Client: A tyrosine on one of the target's helices sits at the heart of this site. The target is a Cyanophyceae protein containing a putative transposase helix-turn-helix domain, and the binder is a nanobody.

Target sequence: MQSIKTKLKVNNYQKTILAKHAGVARHAYNWGLATCIKEYEETKKRPSAITLHKRLVAEVKSVNPWYYEVSKCAPQQALRDLERAFKNFLTIPSRGFPKFKKKVEKTIFI

Starting nanobody: EVQLVESGGGLVQPGGSLRLSCAASGFRFRYFFTYWVRQAPGKGLEWVSEISLLSGKIKYPDSVKGRFTISRDNAKNTLYLQMNSLRPEDTAVYYCAKDSFGYEPSSFLYRGQGTLVTVSS

Modelled complex:
């Protein structure tokens, strides 16, 4: 009984932290993609990766305090993944335009 | 593979109208600026119209403004050009085109095979 509760409590904490990181990464990735699409619609230009990172801090993290509940690496890596997705789209014929990410539900087994 | 297939060209009298269509496949059409360009016999390519991915920005050169209307249907992956009050100087092969999501300034990175429009009495 005690080992089951201890294992479940630690496991639930780990699941909560992983879910928060995944949520921030997904949000940052999708925000970055939407921002690129909006800038392209307005100006015919895609914002630079540097500009996109600066705007994330100024416009997203400043009004979404739950971003600070995870490692700063999560949103940074999400924007690096987006940059890679655009580079692949532009340089690899078989790679399509980047897609918005959806929430992935996982089965929990205890 | 990226494909742009123009249709709707033909012979029409001055003052007449035609509607050109461009069927797009092999790429995510809805995320690109798209264009109509034309090439008259013995001349270079001329930009005719431009439309943004959400249709919020539409541009025409003075030579066709007020006579031509570009539109797009992102659900059908199709670009259109309604040409009214046609003149003999509008005689050309008409091409649809897309750019590379703002990576190059040229709107002619990829274009179809074209459709011939002849305006003659």
């Amino acid at each position: 009984m005690q080992s089951i509760k201890t294992k479940l409590k630690v496991n639930n904490y780990q699941k909560t932290i992983l879910a928060k990181h995944a949520g921030v990464a997904r949000h940052a990735y999708n925000w970055g993609l939407a921002t690129c699409i909006k800038e392209y619609e307005e100006t015919k230009k895609r914002p630079s990766a540097i500009t996109l990172h600066k705007r994330l801090v100024a416009e997203v993290k400043s009004v979404n305090p739950w971003y600070y509940e995870v490692s700063k690496c999560a949103p940074q890596q999400a924007l690096r993944d987006l940059e890679r997705a655009f580079k692949n789209f532009l340089t690899i014929p078989s790679r399509g335009f980047p897609k918005f990410k959806k929430k992935v539900e996982k089965t929990i087994f205890i | 593979e990226v494909q742009l297939v123009e249709s709707g060209g033909g012979l029409v009298q001055p003052g007449g109208s035609l509607r050109l269509s461009c069927a797009a496949s092999g790429f995510r059409f809805r995320y690109f600026f798209t264009y109509w360009v034309r090439q008259a016999p013995g001349k270079g390519l001329e930009w005719v119209s431009e439309i943004s991915l959400l249709s919020g920005k539409i541009k025409y050169p003075d030579s066709v403004k007020g006579r031509f209307t570009i539109s797009r249907d992102n659900a059908k992956n199709t670009l259109y050009l309604q040409m009214n009050s046609l003149r003999p100087e509008d005689t050309a092969v008409y091409y649809c085109a897309k750019d590379s999501f703002g990576y190059e300034p040229s709107s002619f990175l990829y274009r179809g095979q074209g459709t011939l429009v002849t305006v003659s009495s």

How do they meet?

Consultant: That tyrosine is target Y40, numbering sequentially along each chain rather than by an antibody scheme. Binder D99 hydrogen-bonds to it, while binder F33, L53 and F101 lie against it. CDR2 gathers around target E41, and CDR1 and CDR3 cover a hydrophobic patch formed by target F86, F89, L90 and F97. Every structure and outcome here is a computed view of the interface, with no laboratory measurement behind it.

Client: Is F101L/Y103E tolerated without loss of affinity?

Consultant: Yes, and predicted affinity even improves, so this becomes the working design. In CDR3, leucine at 101 keeps target Y40 and F86 but trades C36, I37, R46 and F97 for F89 and L90. Binder Y103 rests against target R46, whereas E103 forms a salt bridge with it and still touches L90. Charge pairing and a better hydrophobic fit are both plausible causes, but they arrive together.

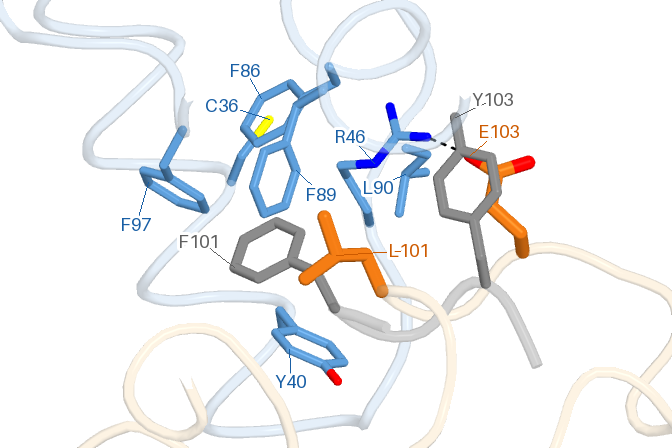
F101L/Y103E near target Y40, R46, F86, F89 and L90, with old side chains gray, new ones orange and target residues blue. Dashes in these pictures mark polar contacts in a single prediction; some don't hold up in repeat predictions, and the text doesn't count them.

Client: What consequence does Y31M/E103A have for binding?

Consultant: Predicted binding becomes far weaker, with no reliable placement of the binder. In the working design, Y31 of CDR1 lies against target F89 and F97, and E103 pairs with target R46. Methionine lacks the ring and alanine the charge, so either loss could matter.

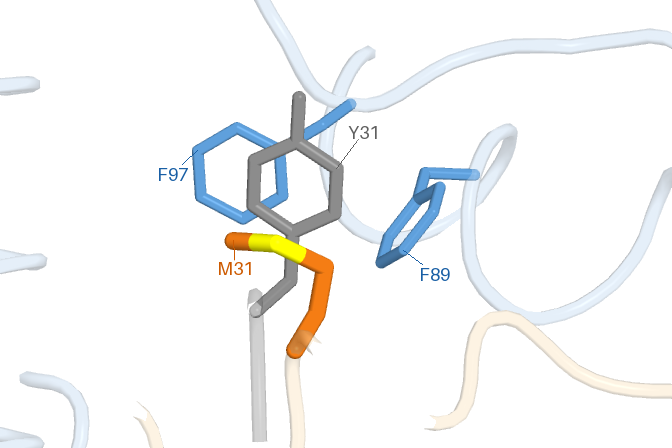
Y31M beside target F89 and F97.

Client: Judge L53V/D99A: does binding drop?

Consultant: Yes, it is predicted to drop sharply, leaving the new contacts uncertain. Binder L53 in CDR2 leans on target Y40 and E41, which the shorter valine may struggle to reach. In CDR3, alanine cannot supply the hydrogen bond from D99 to target Y40. Both edits probably loosen the hold on that tyrosine.

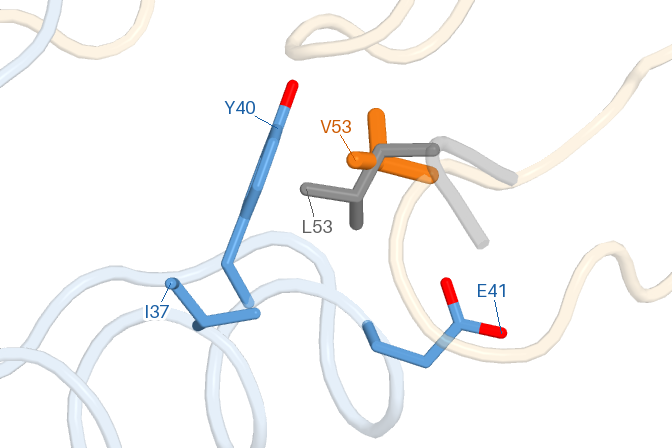
L53V, laid onto the earlier design's pose, with target I37, Y40 and E41.

Client: What would you anticipate from L101I/G102D?

Consultant: A large predicted decline, without a convincing complex. Binder L101 fits among target Y40, F86, F89 and L90, and isoleucine branches closer to the backbone. Binder G102 only grazes target Y40, K44 and K45. Aspartate might seem suited to those lysines, but it could also crowd the site or restrict how CDR3 bends.

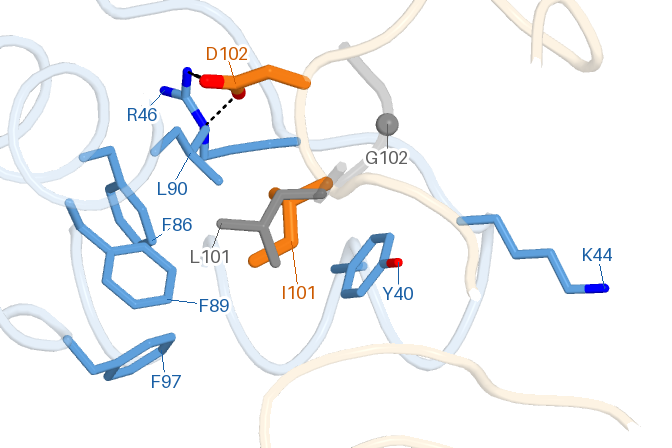
L101I/G102D among target Y40, K44, F86, F89 and L90.

Client: Can the binder take Y31L/S100Y and keep its affinity?

Consultant: No, much of the predicted affinity is lost, and no dependable pose emerges. Leucine removes the ring that binder Y31 sets against target F89 and F97. In CDR3, S100 just brushes target L90, and there may be too little room for tyrosine.

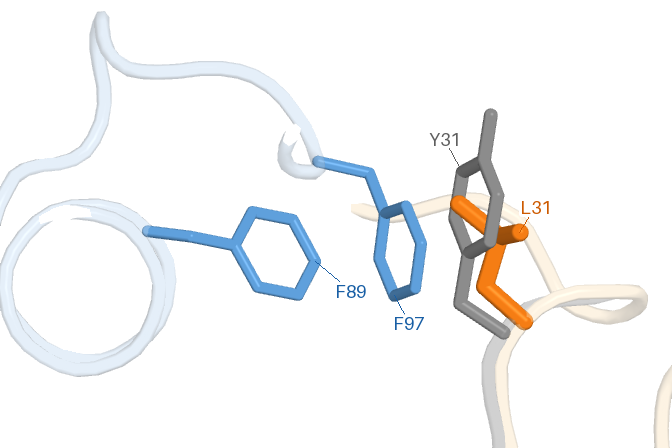
Y31L next to target F89 and F97.

Client: What does F33P/E50D do to binding?

Consultant: Modelled binding becomes much weaker, and the binder's position is unresolved. F33 in CDR1 contacts target Y40, E41 and K44, with its backbone hydrogen-bonded to Y40. Proline removes the aromatic ring and constrains that backbone. In CDR2, aspartate keeps the charge of E50 but may be too short for its salt bridge to target K44.

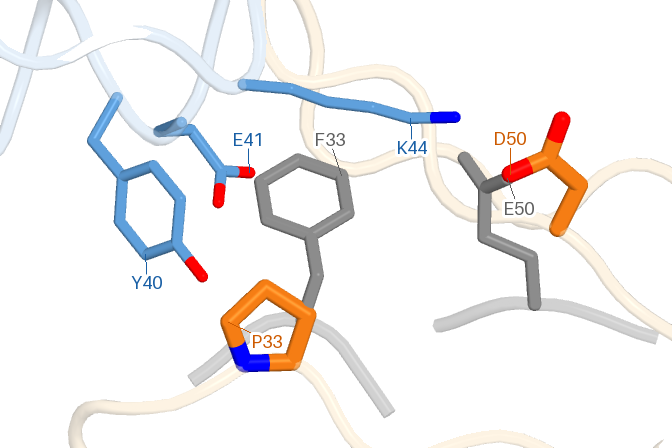
F33P/E50D, laid onto the earlier design's pose, with target Y40, E41 and K44.

Client: Does binding fall with Y35H/G102S?

Consultant: Yes, it falls steeply in the prediction. Position 35 in CDR1 skims target K44 with either side chain, while serine at 102 loses glycine's faint contacts. Elsewhere, binder Y31 leaves target F89, binder F32 leaves target L90, and the F33 backbone loses its bond to target Y40. Gains, including a salt bridge from binder D99 to target K44, apparently do not compensate. Edits at the margin seem able to disturb the centre.

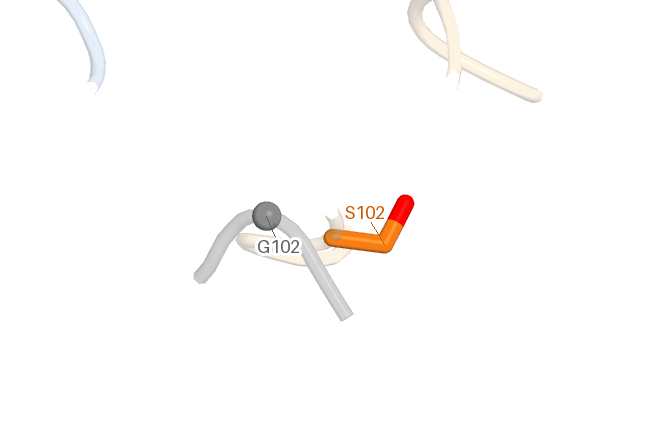
G102S, with the old binder laid onto the new pose and no target residue close enough to draw.

Client: What would you expect of L53I/K57Y/G102I?

Consultant: A severe decline in computed binding, with no trustworthy arrangement. Isoleucine reshapes binder position 53 against target Y40 and E41. Tyrosine replaces K57 in CDR2, which touches target E42 and hydrogen-bonds to its backbone. Binder G102 gains a bulky side chain that may strain CDR3. Any of these could be responsible.

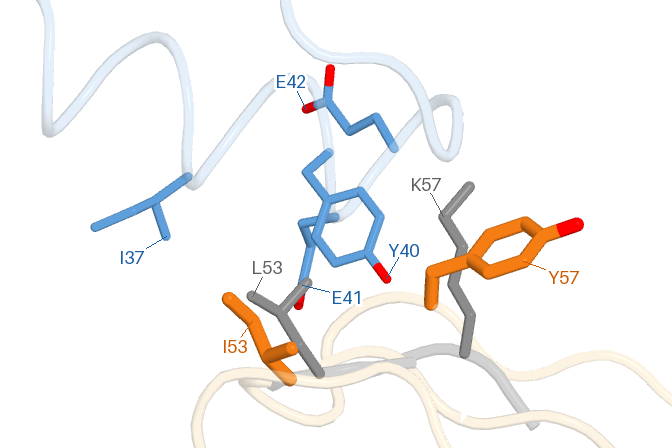
L53I/K57Y near target I37, Y40, E41 and E42.

Client: Is affinity preserved with L54M/F108Y?

Consultant: No, predicted affinity is far lower, and the docking is uncertain. L54 in CDR2 lies against target E41 and bonds to it through its backbone, which methionine could in principle also do. F108 in CDR3 has no lasting target contact. The contacts do not explain so large a loss.

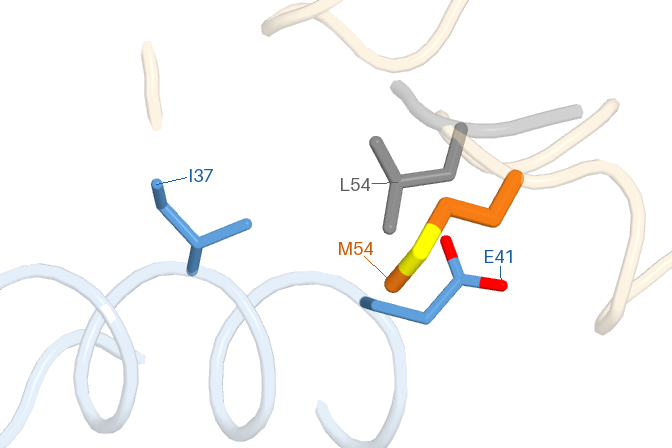
L54M beside target I37 and E41.

Client: How does Y35R/S55N affect binding?

Consultant: It is expected to become far weaker, with no settled pose. Binder Y35 lightly touches target K44, so arginine there could bring like charges together. In CDR2, S55 sits at the edge of target E41, where the larger asparagine might disturb the loop.

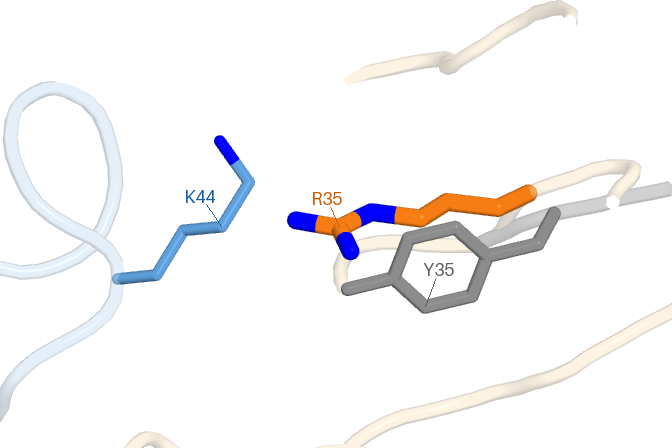
Y35R beside target K44.

Client: Judge S100Y/L101D: is there a drop in binding?

Consultant: Yes, a large predicted one, and the new contacts cannot be read with confidence. Aspartate puts a charge where binder L101 nestles among target Y40, F86, F89 and L90, and burying an unpaired charge is usually costly. Tyrosine at 100 again adds bulk near target L90, so the blame may be shared.

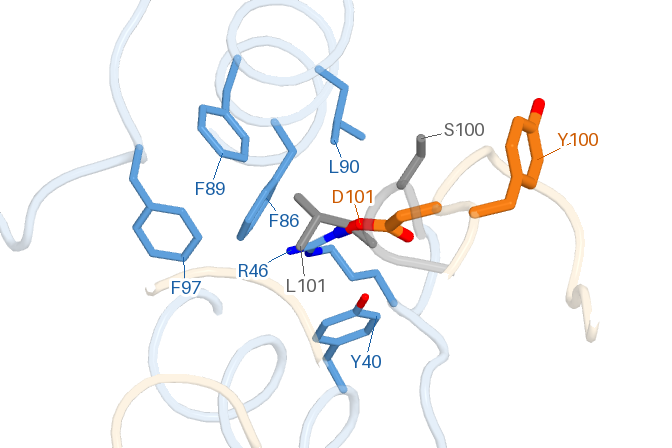
S100Y/L101D among target Y40, R46, F86, F89 and L90.

Client: What outcome would you anticipate for F33Y/L53F/L101M?

Consultant: A predicted improvement, and this becomes the working design. Binder Y33 keeps the contacts of F33 and adds a hydrogen bond to the backbone of target E41, presumably through its hydroxyl. Binder F53 still covers target Y40 and E41, although positions 53 and 56 lose their backbone bonds to E41 while S55 gains one. Binder M101 retains target Y40, F86 and L90 but leaves F89, which binder R28 now touches. The added hydroxyl is an appealing explanation, but no design isolates it.

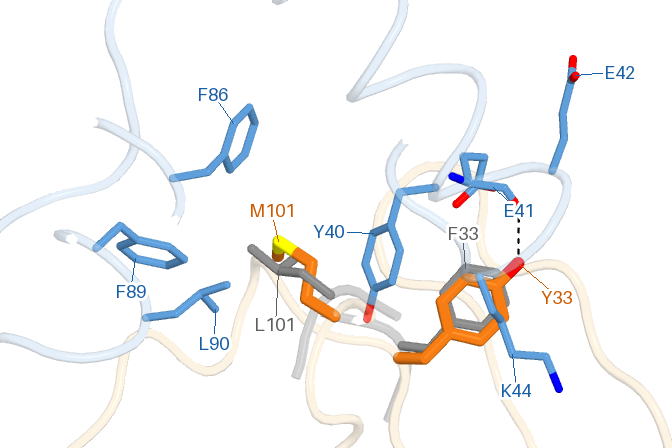
F33Y/L101M with target Y40, E41, K44, F86, F89 and L90.

Client: Is R28P/L54R tolerated at no cost in affinity?

Consultant: No, predicted affinity decreases. Proline at 28 in CDR1 still touches target F89, and arginine at 54 keeps leucine's packing and backbone bond with target E41, without forming a salt bridge. The cost may lie nearby: binder S55 loses its hydrogen bonds to E41 and binder Y31 leaves F89, despite new contacts with target I37 and E42.

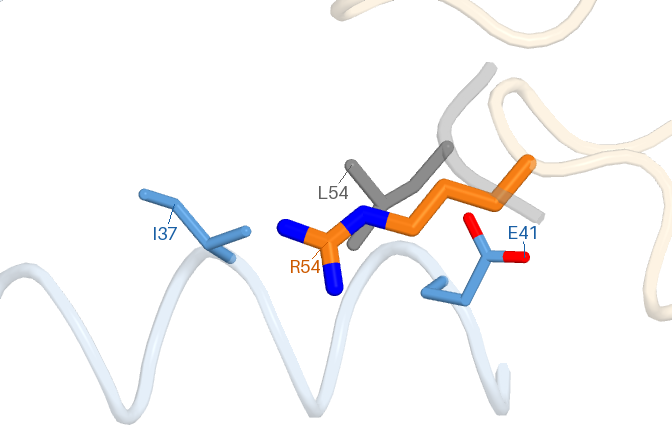
L54R next to target I37 and E41.

Client: What follows for binding from F32I/Y35R?

Consultant: It becomes much weaker in the prediction, which offers no credible pose. F32 in CDR1 spans target F89 and L90, and isoleucine may cover them less well. Binder Y35 rests against target K44 in the working design, so arginine again risks repulsion.

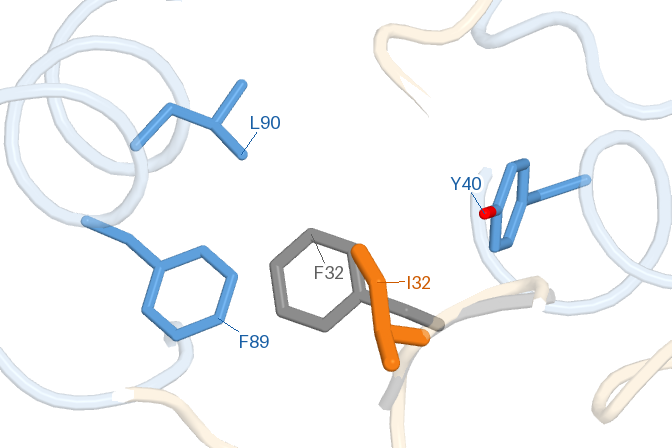
F32I, laid onto the earlier design's pose, with target Y40, F89 and L90.

Client: Does binding drop with S55K/F108Y?

Consultant: No, it is predicted to climb, and both edits enter the working design. Binder K55 keeps the backbone bond to target E41 and exchanges serine's side-chain hydrogen bond for packing. Its positive charge may suit that acidic neighbour, though no salt bridge appears. Position 108 still makes no steady target contact, and binder Y35 loses its packing against target K44. Lysine is the easier edit to rationalize, but their effects are not separated.

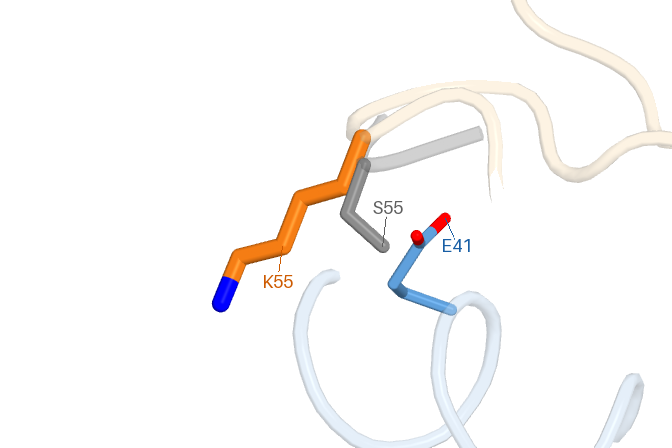
S55K beside target E41.

Client: What would you foresee for K57S/D99L/S100Y?

Consultant: A large decline in modelled binding, with the complex poorly defined. Binder K57 now lies along target E41, and serine has much less reach. Leucine resembles D99 in shape but cannot make its hydrogen bond to target Y40. Tyrosine at 100 may also crowd CDR3.

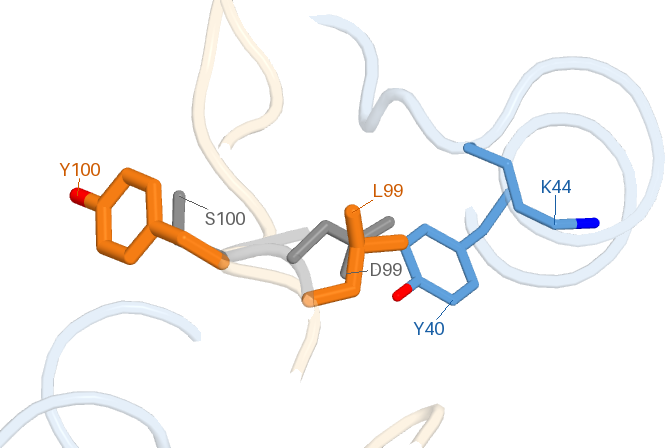
D99L/S100Y near target Y40 and K44.

Client: Does the binder tolerate F32W/D99R with affinity intact?

Consultant: No, the predicted loss is large, and no placement is reliable. Tryptophan keeps binder position 32 aromatic but may be too big against target F89 and L90. Arginine replaces the short, acidic partner of target Y40 with a long, positive side chain near target K44.

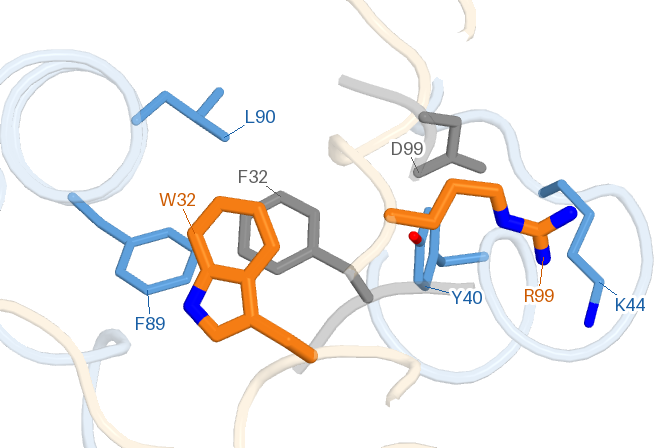
F32W/D99R with target Y40, K44, F89 and L90.

Client: What consequence does R28P/L54R/I58T have?

Consultant: Predicted binding becomes far weaker. In the working design, R28 touches target F89 and hydrogen-bonds to the backbone of target P93, and proline does neither. Binder R54 preserves leucine's contacts with target E41, but neighbouring K55 stops packing there. Position 58 in CDR2 has no steady target contact either way. The loss exceeds that for R28P/L54R, but the working design has changed too, so I58T cannot be singled out.

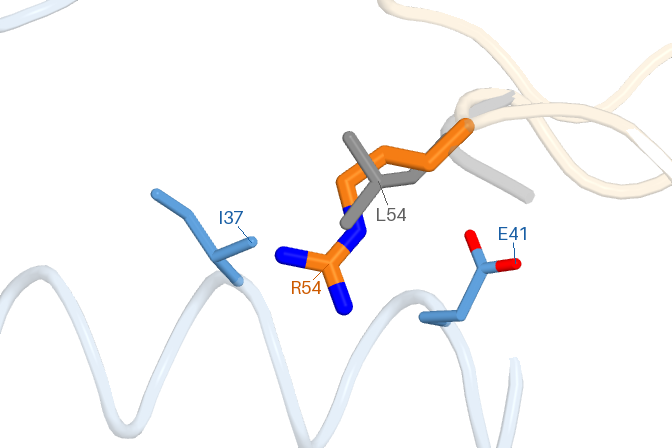
L54R with target I37 and E41.

Client: Which design comes out best overall?

Consultant: The one carrying F33Y/L53F/S55K/F101M/Y103E/F108Y relative to the start. It is predicted to bind far better than the starting nanobody, with moderate confidence in its interface.

Final sequence: EVQLVESGGGLVQPGGSLRLSCAASGFRFRYFYTYWVRQAPGKGLEWVSEISFLKGKIKYPDSVKGRFTISRDNAKNTLYLQMNSLRPEDTAVYYCAKDSMGEEPSSYLYRGQGTLVTVSS

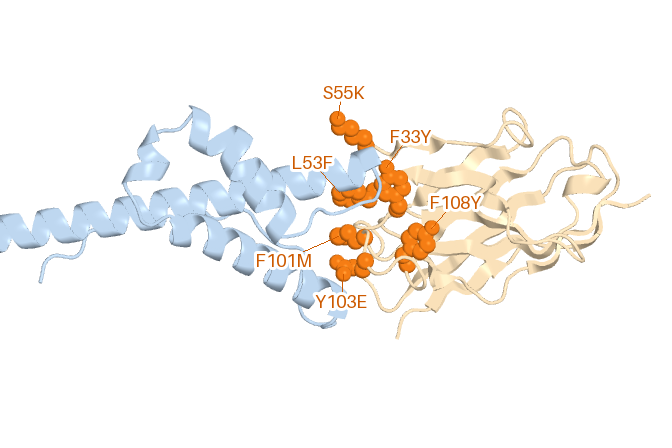
The whole final complex, with the target pale blue, the binder pale orange and side chains that differ from the start as orange spheres.

Client: What does this target want from a binder?

Consultant: The predictions favor surrounding target Y40 with aromatic rings at binder positions 33 and 53 and a hydrogen-bonding aspartate at 99. For the hydrophobic patch, they favor binder Y31 and F32, with leucine or methionine at 101 and R28 reaching the adjoining target loop. Binder glutamates at 50 and 103 pair with target K44 and R46, while binder S52 and the backbones of L54 and K55 hydrogen-bond to target E41.

They disfavor replacing binder D99 or G102, removing the rings at 31 to 33, and introducing tyrosine at 100, aspartate at 101, arginine at 35 or 54, or proline at 28. Because every design combines edits, these preferences are inferred. Overall, the predictions favor close packing around the target's tyrosine, nonpolar cover for its phenylalanines, acidic partners for K44 and R46, and small residues at binder positions 100 and 102.